# Mutations in a minibinder designed against UPF0235 protein azo3464

The target is the bacterial UPF0235 protein azo3464.

Target sequence: MADWVREAADGSLTLTLHIQPGARQTGFAGLHGEAMKIRLAAPPVDGKANAALCAFLADFCEVPKSAVTLVSGETSRAKRVRVETKTPGLAGRLRALG

Starting minibinder sequence: GIYDDNGYLYEKFEYDGYTVLYGFNKEPEFLVVEADDGWYLIVADEDTGEVNVWYASEFDGLENSDWEYVEHSEVEDLIDLYKRVMELVQ

Predicted structure:
């Protein structure tokens, strides 16, 4: 069972992601191995794709952009992102996407 | 190959009258194509094979160019070009 959402004791979440930039529309695209695939409506350019990813997650999670941090994978399709949140039930909502 | 100033590595060649930069050191792989009216960045979805095209009036490296998405109906010839080129470089 893939568990791409990891909860920390402080309530923050770490998401394990697989990124497909250059897409027509941004959205969750189901599991890709142990990761959740996200298509990004951004050109396949590291800086632009990373910015689009963090903005998308901030909007979905209803947190400020400053609460979303790329932890690893700056130049890779395999990425980990931390979301600082106090929203109860967010981890469950994210897991339901897969 | 040719590096741009942001570390993208290209193989540059001519195909079907176009100048093509094949970007292969990052995933997903992509093409940048120089045309009469500007520059096109072309990439496919790994699962569906859908080919998407982005346009910039000037090319100043991938990171510095202002890429805008182009509807496939406007760029069918570039989509065909991408498919033919990718058959050759695989």
């Amino acid at each position: 069972m893939a568990d791409w959402v990891r909860e920390a004791a402080d309530g923050s979440l770490t998401l394990t992601l697989h990124i497909q930039p250059g897409a027509r529309q941004t959205g969750f695209a189901g599991l890709h191995g142990e990761a959740m695939k996200i298509r990004l409506a951004a050109p396949p350019v590291d800086g632009k794709a990373n910015a689009a990813l963090c903005a998308f997650l901030a909007d979905f999670c209803e947190v400020p952009k400053s609460a979303v941090t790329l932890v690893s994978g700056e130049t890779s399709r395999a990425k980990r992102v931390r979301v600082e949140t106090k929203t109860p039930g967010l981890a469950g909502r994210l897991r339901a996407l897969g | 190959g040719i590096y741009d100033d942001n570390g993208y590595l290209y193989e540059k060649f001519e195909y079907d009258g176009y100048t093509v930069l094949y970007g292969f050191n990052k995933e997903p792989e992509f093409l940048v194509v120089e045309a009469d009216d500007g520059w096109y960045l072309i990439v496919a979805d790994e699962d569906t094979g859908e080919v998407n095209v982005w346009y910039a009036s000037e090319f100043d490296g991938l990171e510095n160019s202002d890429w805008e998405y182009v509807e496939h109906s406007e760029v069918e010839d570039l989509i065909d070009l991408y498919k033919r080129v990718m058959e050759l470089v695989q």

All structures and binding outcomes described here come from computation rather than measurement.

## p.Glu50Phe + p.Asp66Asn

Each candidate is compared with the parent sequence, the best design so far, which at first is the starting minibinder. Here the binder's strand residue Glu50 only grazes target Arg24, as its loop residue Asp66 does target Lys48.

For this binder, p.Glu50Phe + p.Asp66Asn is predicted to be roughly binding-neutral, and the parent stays. Neither new residue holds a steady target contact, which suggests that these peripheral charges contribute little.

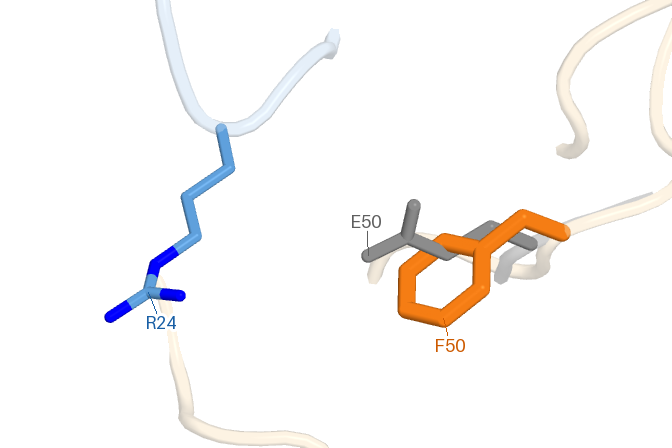
Close-up of p.Glu50Phe near target Arg24, with the old side chain in gray, the new one in orange and target residues in blue. In every panel, a dashed line is a polar contact in that particular model; only those that persist from model to model count as bonds in the text.

## p.Glu46Arg

The binder's loop residue Glu46 forms salt bridges with target Lys37 and Arg77, packs against Lys37 and His18, and hydrogen-bonds to His18 and, through its backbone, Gln20.

With p.Glu46Arg, predicted binding goes down, and the parent is kept. The candidate has no reliable pose. Arginine probably fails to replace the salt bridges and adds repulsion from the basic target residues.

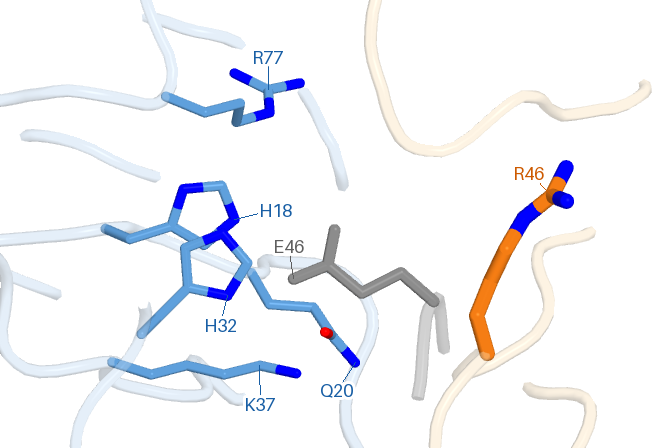
Close-up of p.Glu46Arg with target His18, Gln20, Lys37 and Arg77.

## p.Glu46Ile + p.Asn52Thr

The binder's Glu46, paired with target Lys37 and Arg77, changes together with its strand residue Asn52, which hydrogen-bonds to the backbone of target Gly22.

These mutations destabilize the modelled complex and are dropped. The binding geometry is uncertain, but isoleucine can form neither salt bridges nor side-chain hydrogen bonds. Losing the carboxylate is therefore a plausible cause, although Thr52 may contribute.

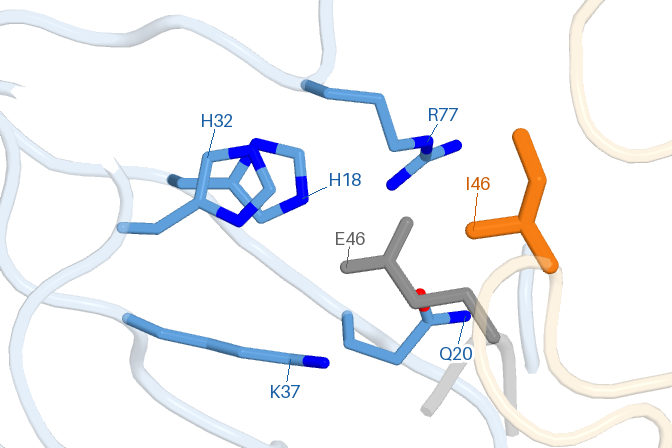
Close-up of p.Glu46Ile with target His18, Gln20, Lys37 and Arg77.

## p.Ala44Val + p.Asp66Thr

The binder's strand residue Ala44 makes a backbone hydrogen bond to target Gln20, while its Asp66 lies at the fringe of target Lys48.

Predicted binding shows no clear shift in either direction, so the parent stands. Val44 keeps the hydrogen bond, which needs no particular side chain, and Thr66 has no lasting contact. The binder's Glu46 loses touch with target Lys37, apparently at little net cost.

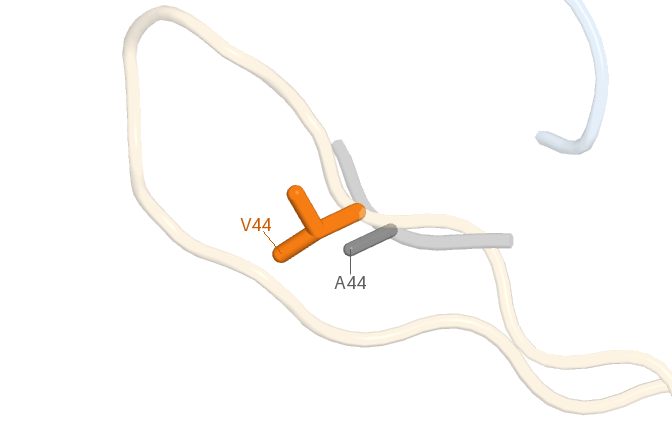
Close-up of p.Ala44Val, with no target residue near enough to be drawn.

## p.Asp45Ser + p.Tyr69Trp

The binder's strand residue Asp45 rests against target Gln20 and forms salt bridges with Lys37 and Arg39. Its loop residue Tyr69 packs against target Arg24.

This pair is predicted to hinder binding severely and is discarded. No dependable pose emerges. Serine removes a charge that complements the target's basic patch, and tryptophan may fit poorly beside Arg24, but the effects cannot be separated.

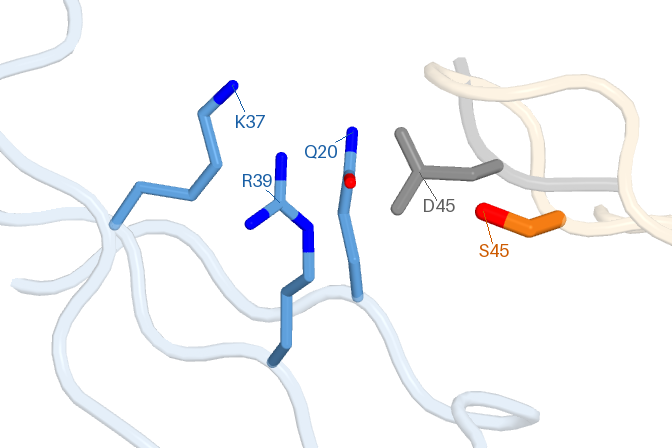
Close-up of p.Asp45Ser with target Gln20, Lys37 and Arg39.

## p.Glu27Lys + p.Ala44Ile

The binder's loop residue Glu27 lies against target Arg77, and its Ala44 bonds through the backbone to target Gln20.

Computed binding falls steeply, and the parent remains. The candidate cannot be placed confidently on the target. Lysine may be repelled by Arg77, or isoleucine may crowd a position that tolerates the smaller valine.

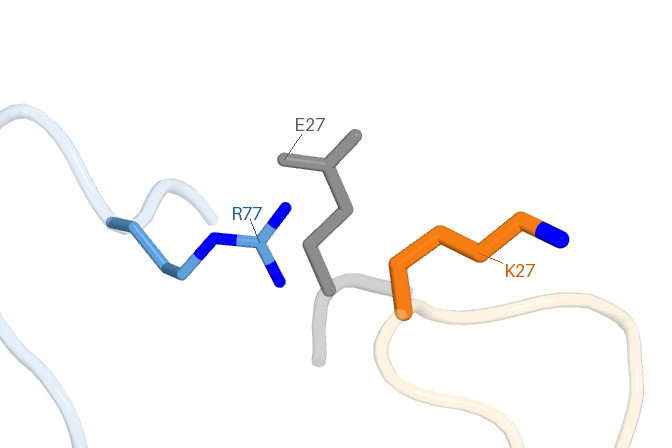
Close-up of p.Glu27Lys with target Arg77.

## p.Val70Ala + p.Glu87Asp

Both mutations shorten a binder side chain, Val70 in a loop and Glu87 in the helix. Neither residue touches the target consistently.

The pair stabilizes the predicted complex, and this candidate becomes the parent sequence. Ala70 and Asp87 also lack steady target contacts, so the interface does not explain the gain.

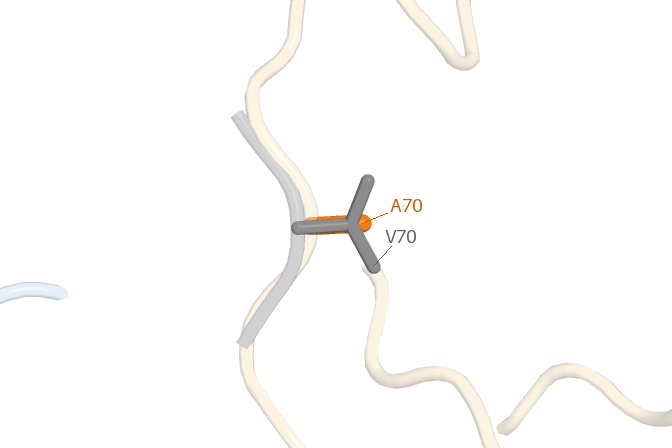
Close-up of p.Val70Ala, with no target residue within drawing range.

## p.Glu27Asp + p.Trp54Tyr

The binder's Glu27 contacts target Arg77. Its strand residue Trp54 covers target Gly22, Ala41, Ala42 and Pro43, and hydrogen-bonds to the Gly22 backbone.

Predicted binding moves sharply downward, and both mutations are rejected. The pose is unresolved. Tyrosine probably cannot reproduce both the broad surface and the hydrogen-bond geometry of tryptophan, although the shorter reach of Asp27 could also matter.

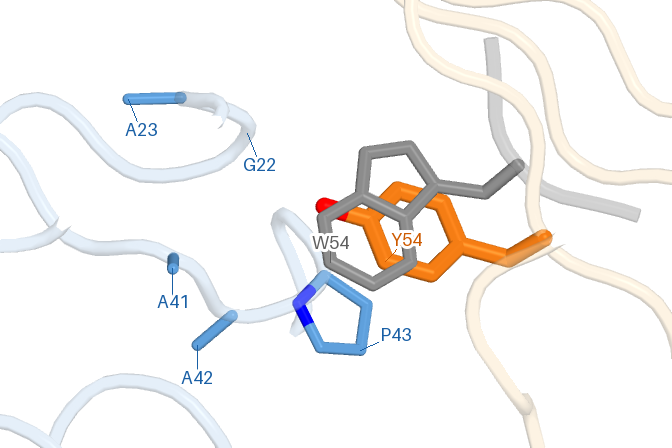
Close-up of p.Trp54Tyr with target Gly22, Ala41, Ala42 and Pro43.

## p.Asp47Leu

The binder's loop residue Asp47 forms a salt bridge with target Lys37.

For this binder, p.Asp47Leu is expected to hinder binding greatly, so the parent is retained. No trustworthy pose is found. Leucine may remove the charge pairing without offering a compensating contact, or it may disturb the binder's loop.

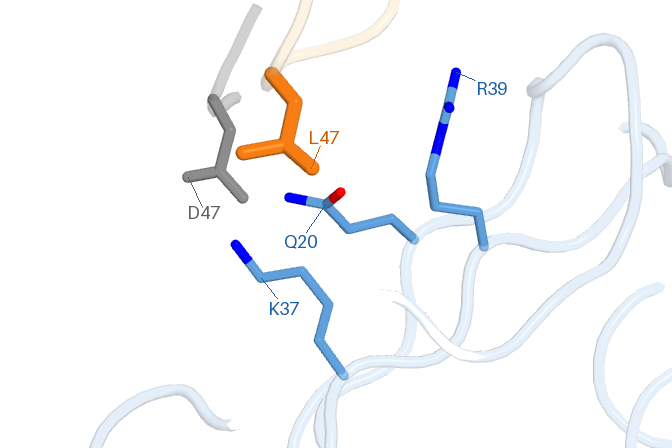
Close-up of p.Asp47Leu with target Gln20, Lys37 and Arg39.

## p.Ala44Leu + p.Glu46His

The binder's Ala44 and Glu46 both make backbone hydrogen bonds to target Gln20, and Glu46 also engages target His18, Lys37 and Arg77.

Modelled binding goes down, and the candidate is set aside. Leu44 has no steady contact, His46 merely brushes target Gln20, and the binder's Glu27 and Pro28 come away from target Arg77. Every replacement of Glu46 accompanies a predicted loss, consistent with a need for its charge, though leucine may share responsibility here.

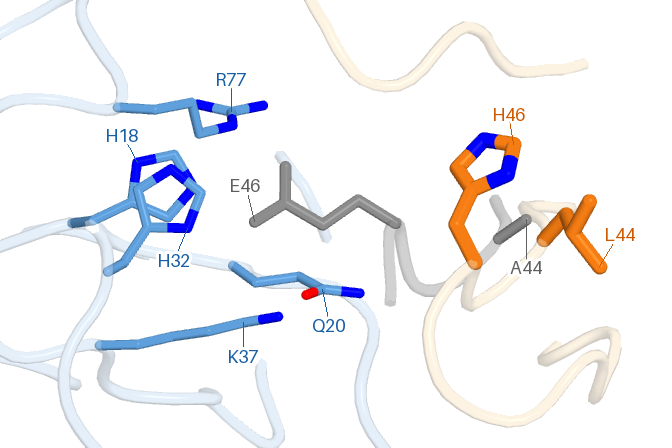
Close-up of p.Ala44Leu + p.Glu46His with target His18, Gln20, Lys37 and Arg77.

## p.Gly23Ile + p.Ser65Thr

The binder's strand residue Gly23 has no regular target contact, and in the current parent its loop residue Ser65 only skims target Lys48.

The pair strongly stabilizes the computed complex and is carried forward. Thr65 makes a backbone hydrogen bond to target Lys48, and the binder's Phe30 now meets target Pro44, while Ile23 stays off the interface. Isoleucine favors strands far more than glycine does and may steady the fold, while threonine may restrain its loop. Neither can be credited alone.

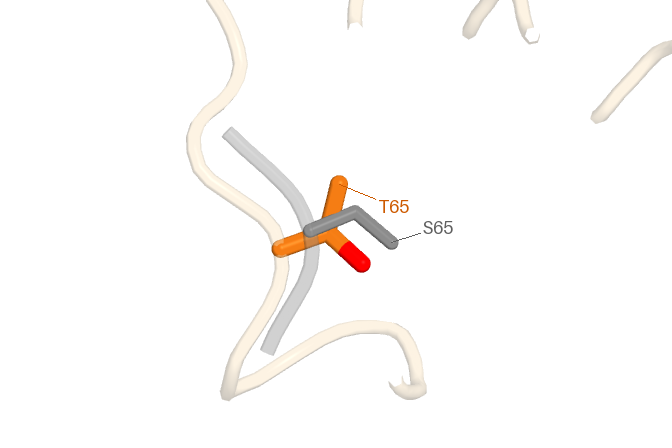
Close-up of p.Ser65Thr, with no target residue close enough to appear.

## p.Val43Lys + p.Thr65Lys

The binder's strand residue Val43 packs against target Gly22 and Pro44, and its Thr65 holds the backbone hydrogen bond to target Lys48.

The predicted direction is steeply downward, and the parent stays. The binder's placement becomes unreliable. Lys43 would bring a long, charged side chain into a nonpolar contact, and Lys65 a like charge near target Lys48; either could be responsible.

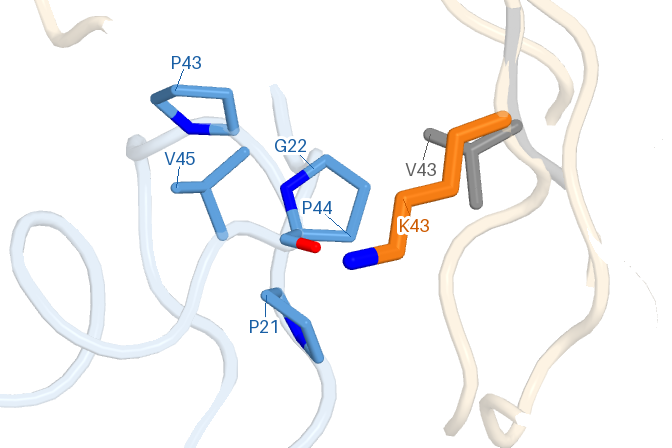
Close-up of p.Val43Lys, laid onto the parent's pose, with target Pro21, Gly22, Pro43, Pro44 and Val45.

## p.Asp47Phe + p.Asn52Gln

In this parent, the binder's Asp47 forms salt bridges with target Lys37 and Arg39, and its Asn52 hydrogen-bonds to the target's Gly22 backbone.

The pair is predicted to be about binding-neutral and is not adopted. Phe47 packs against target Arg39, Gln52 against target Arg24, and the binder's Glu27 gains a salt bridge with target Arg77. An aromatic ring can interact with arginine in a way leucine cannot, which may offset the lost charge, although Gln52 could also compensate.

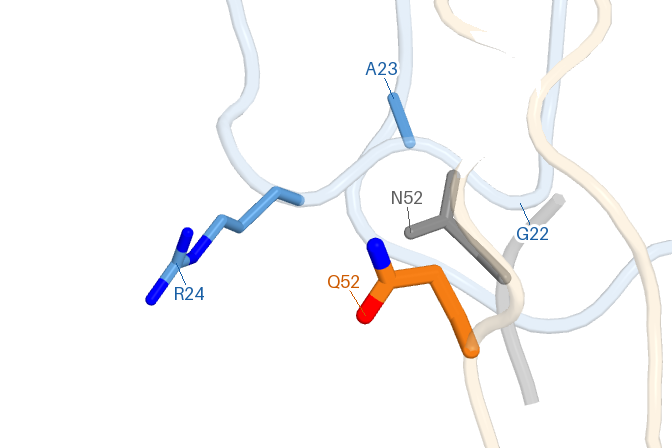
Close-up of p.Asn52Gln with target Gly22, Ala23 and Arg24.

## p.Lys26Met

The binder's loop residue Lys26 forms a salt bridge with target Asp46 and hydrogen-bonds to the backbone of target Thr75.

Predicted binding declines, so lysine is kept. Met26 makes only glancing contact with target Pro44 and Asp46. Methionine has a similar length but no charged amino group, suggesting that this group is what the site rewards.

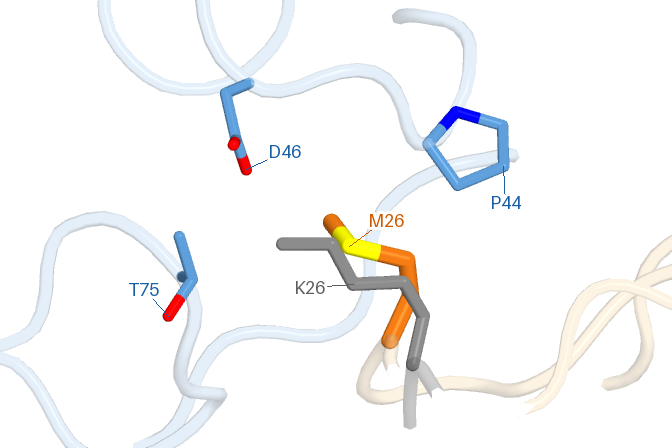
Close-up of p.Lys26Met with target Pro44, Asp46 and Thr75.

## p.Pro28Glu

The binder's loop residue Pro28 sits against target Pro21.

The mutation destabilizes the modelled complex and is dropped. Glu28 gains a salt bridge with target Arg77, and the binder's Glu27 bonds to target Ser76 and Arg77. However, the binder's Tyr8 and Lys26 lose their bonds to target Asp46, and its Val43 leaves target Pro44. Proline probably holds the loop in a shape worth more than the new salt bridge.

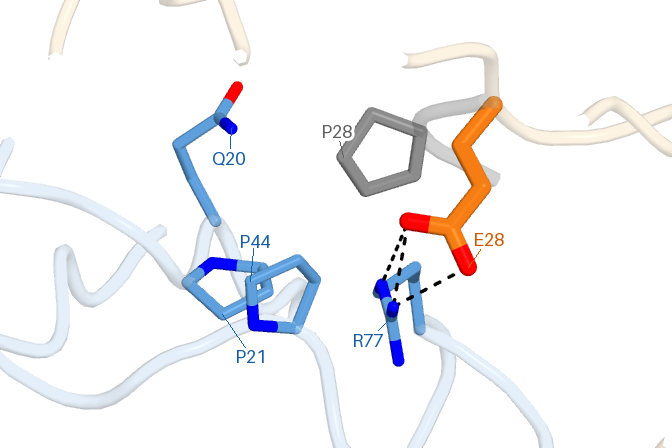
Close-up of p.Pro28Glu with target Gln20, Pro21, Pro44 and Arg77.

## p.Glu63Gln + p.Asp66Asn

The binder's loop residue Glu63 packs against target Val45 and hydrogen-bonds to the backbone of target Asp46 and Gly47, despite the like charge of Asp46. The binder's Asp66 is in marginal contact with target Lys48.

Computed binding moves downward, and the parent stands. Both new residues only graze target Lys48, and the binder's Leu62 leaves target Val45. Since p.Asp66Asn appeared in an earlier neutral pair, Gln63 is the likelier cause. Target Asp46 and Gly47 begin a helix, where exposed backbone NH groups should favor a carboxylate over an amide.

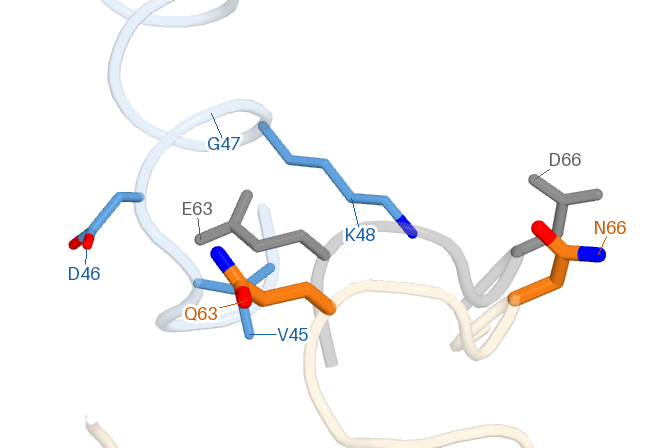
Close-up of p.Glu63Gln + p.Asp66Asn with target Val45, Asp46, Gly47 and Lys48.

## p.Leu41Asn

The binder's strand residue Leu41 packs against target Pro43 and Pro44.

For this binder, p.Leu41Asn is predicted to help binding, and the candidate becomes the parent. Asn41 touches only target Pro44, while the binder's Tyr8 gains packing against target Val45 and its Glu46 against target His18. A smaller side chain may let the surfaces settle together, but these same gains appear in poorer candidates, so the contacts do not fully explain the result.

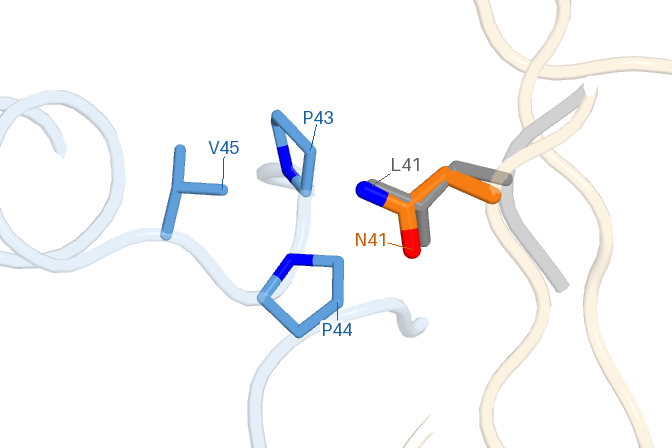
Close-up of p.Leu41Asn with target Pro43, Pro44 and Val45.

## p.Glu63Asp + p.Thr65Ser

The binder's Glu63 lies against target Val45 and bonds to the start of the adjoining helix, while its Thr65 bonds through the backbone to target Lys48.

Predicted binding drops sharply, and the parent is retained. Ser65 keeps the backbone bond, but Asp63 makes only faint contact with target Val45, Asp46 and Lys48. Aspartate seems too short to reach the helix backbone, so charge alone appears insufficient. The return to serine may add to the loss.

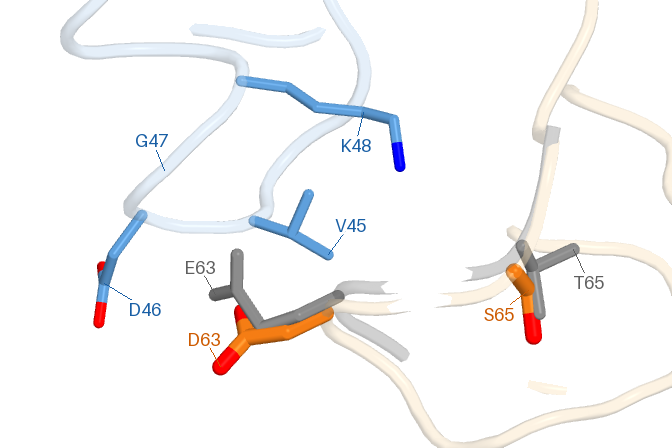
Close-up of p.Glu63Asp + p.Thr65Ser with target Val45, Asp46, Gly47 and Lys48.

## The final design and what the predictions favor

The best design carries p.Gly23Ile + p.Leu41Asn + p.Ser65Thr + p.Val70Ala + p.Glu87Asp. It is predicted to bind far better than the starting minibinder, with a confidently modelled interface.

Final sequence: GIYDDNGYLYEKFEYDGYTVLYIFNKEPEFLVVEADDGWYNIVADEDTGEVNVWYASEFDGLENTDWEYAEHSEVEDLIDLYKRVMDLVQ

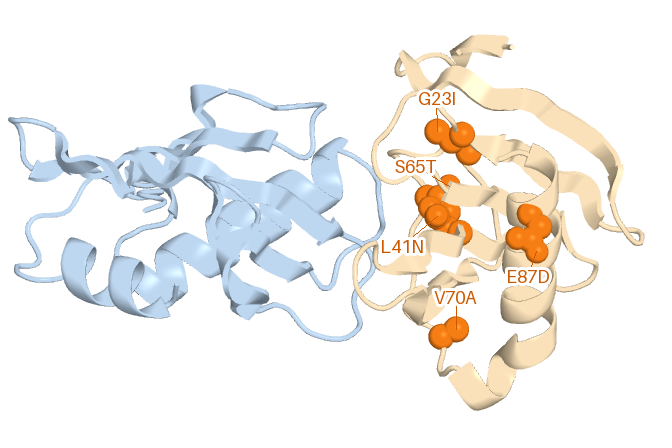
The whole final complex, with the target in pale blue, the binder in pale orange and side chains that differ from the start as orange spheres.

Facing the target's basic patch of Lys37, Arg39 and Arg77, the predictions favor acidic binder residues at positions 45 to 47, with the clearest evidence for Glu46. Position 47 accepts phenylalanine when accompanied by Gln52. The binder's Ala44, or a valine there, preserves the backbone bond to target Gln20.

Over target Gly22 and Ala41 to Pro44, they favor the binder's broad Trp54 and compact Val43, with asparagine preferred to leucine at position 41. Around the start of the target helix, they favor Lys26 to pair with target Asp46 and Glu63, with both its charge and its length, to meet the backbone. The binder's Pro28 appears to keep its loop in place, and Ile23 with Thr65 accompanies the largest predicted gain.

The predictions disfavor a positive charge at binder position 46, leucine at 47, removal of the charge at 26, and exchanging Pro28 for an extra salt bridge. Paired mutations also counsel caution over shortening or neutralizing Glu63, replacing Glu27, Asp45 or Trp54, and placing lysine at 43 or 65.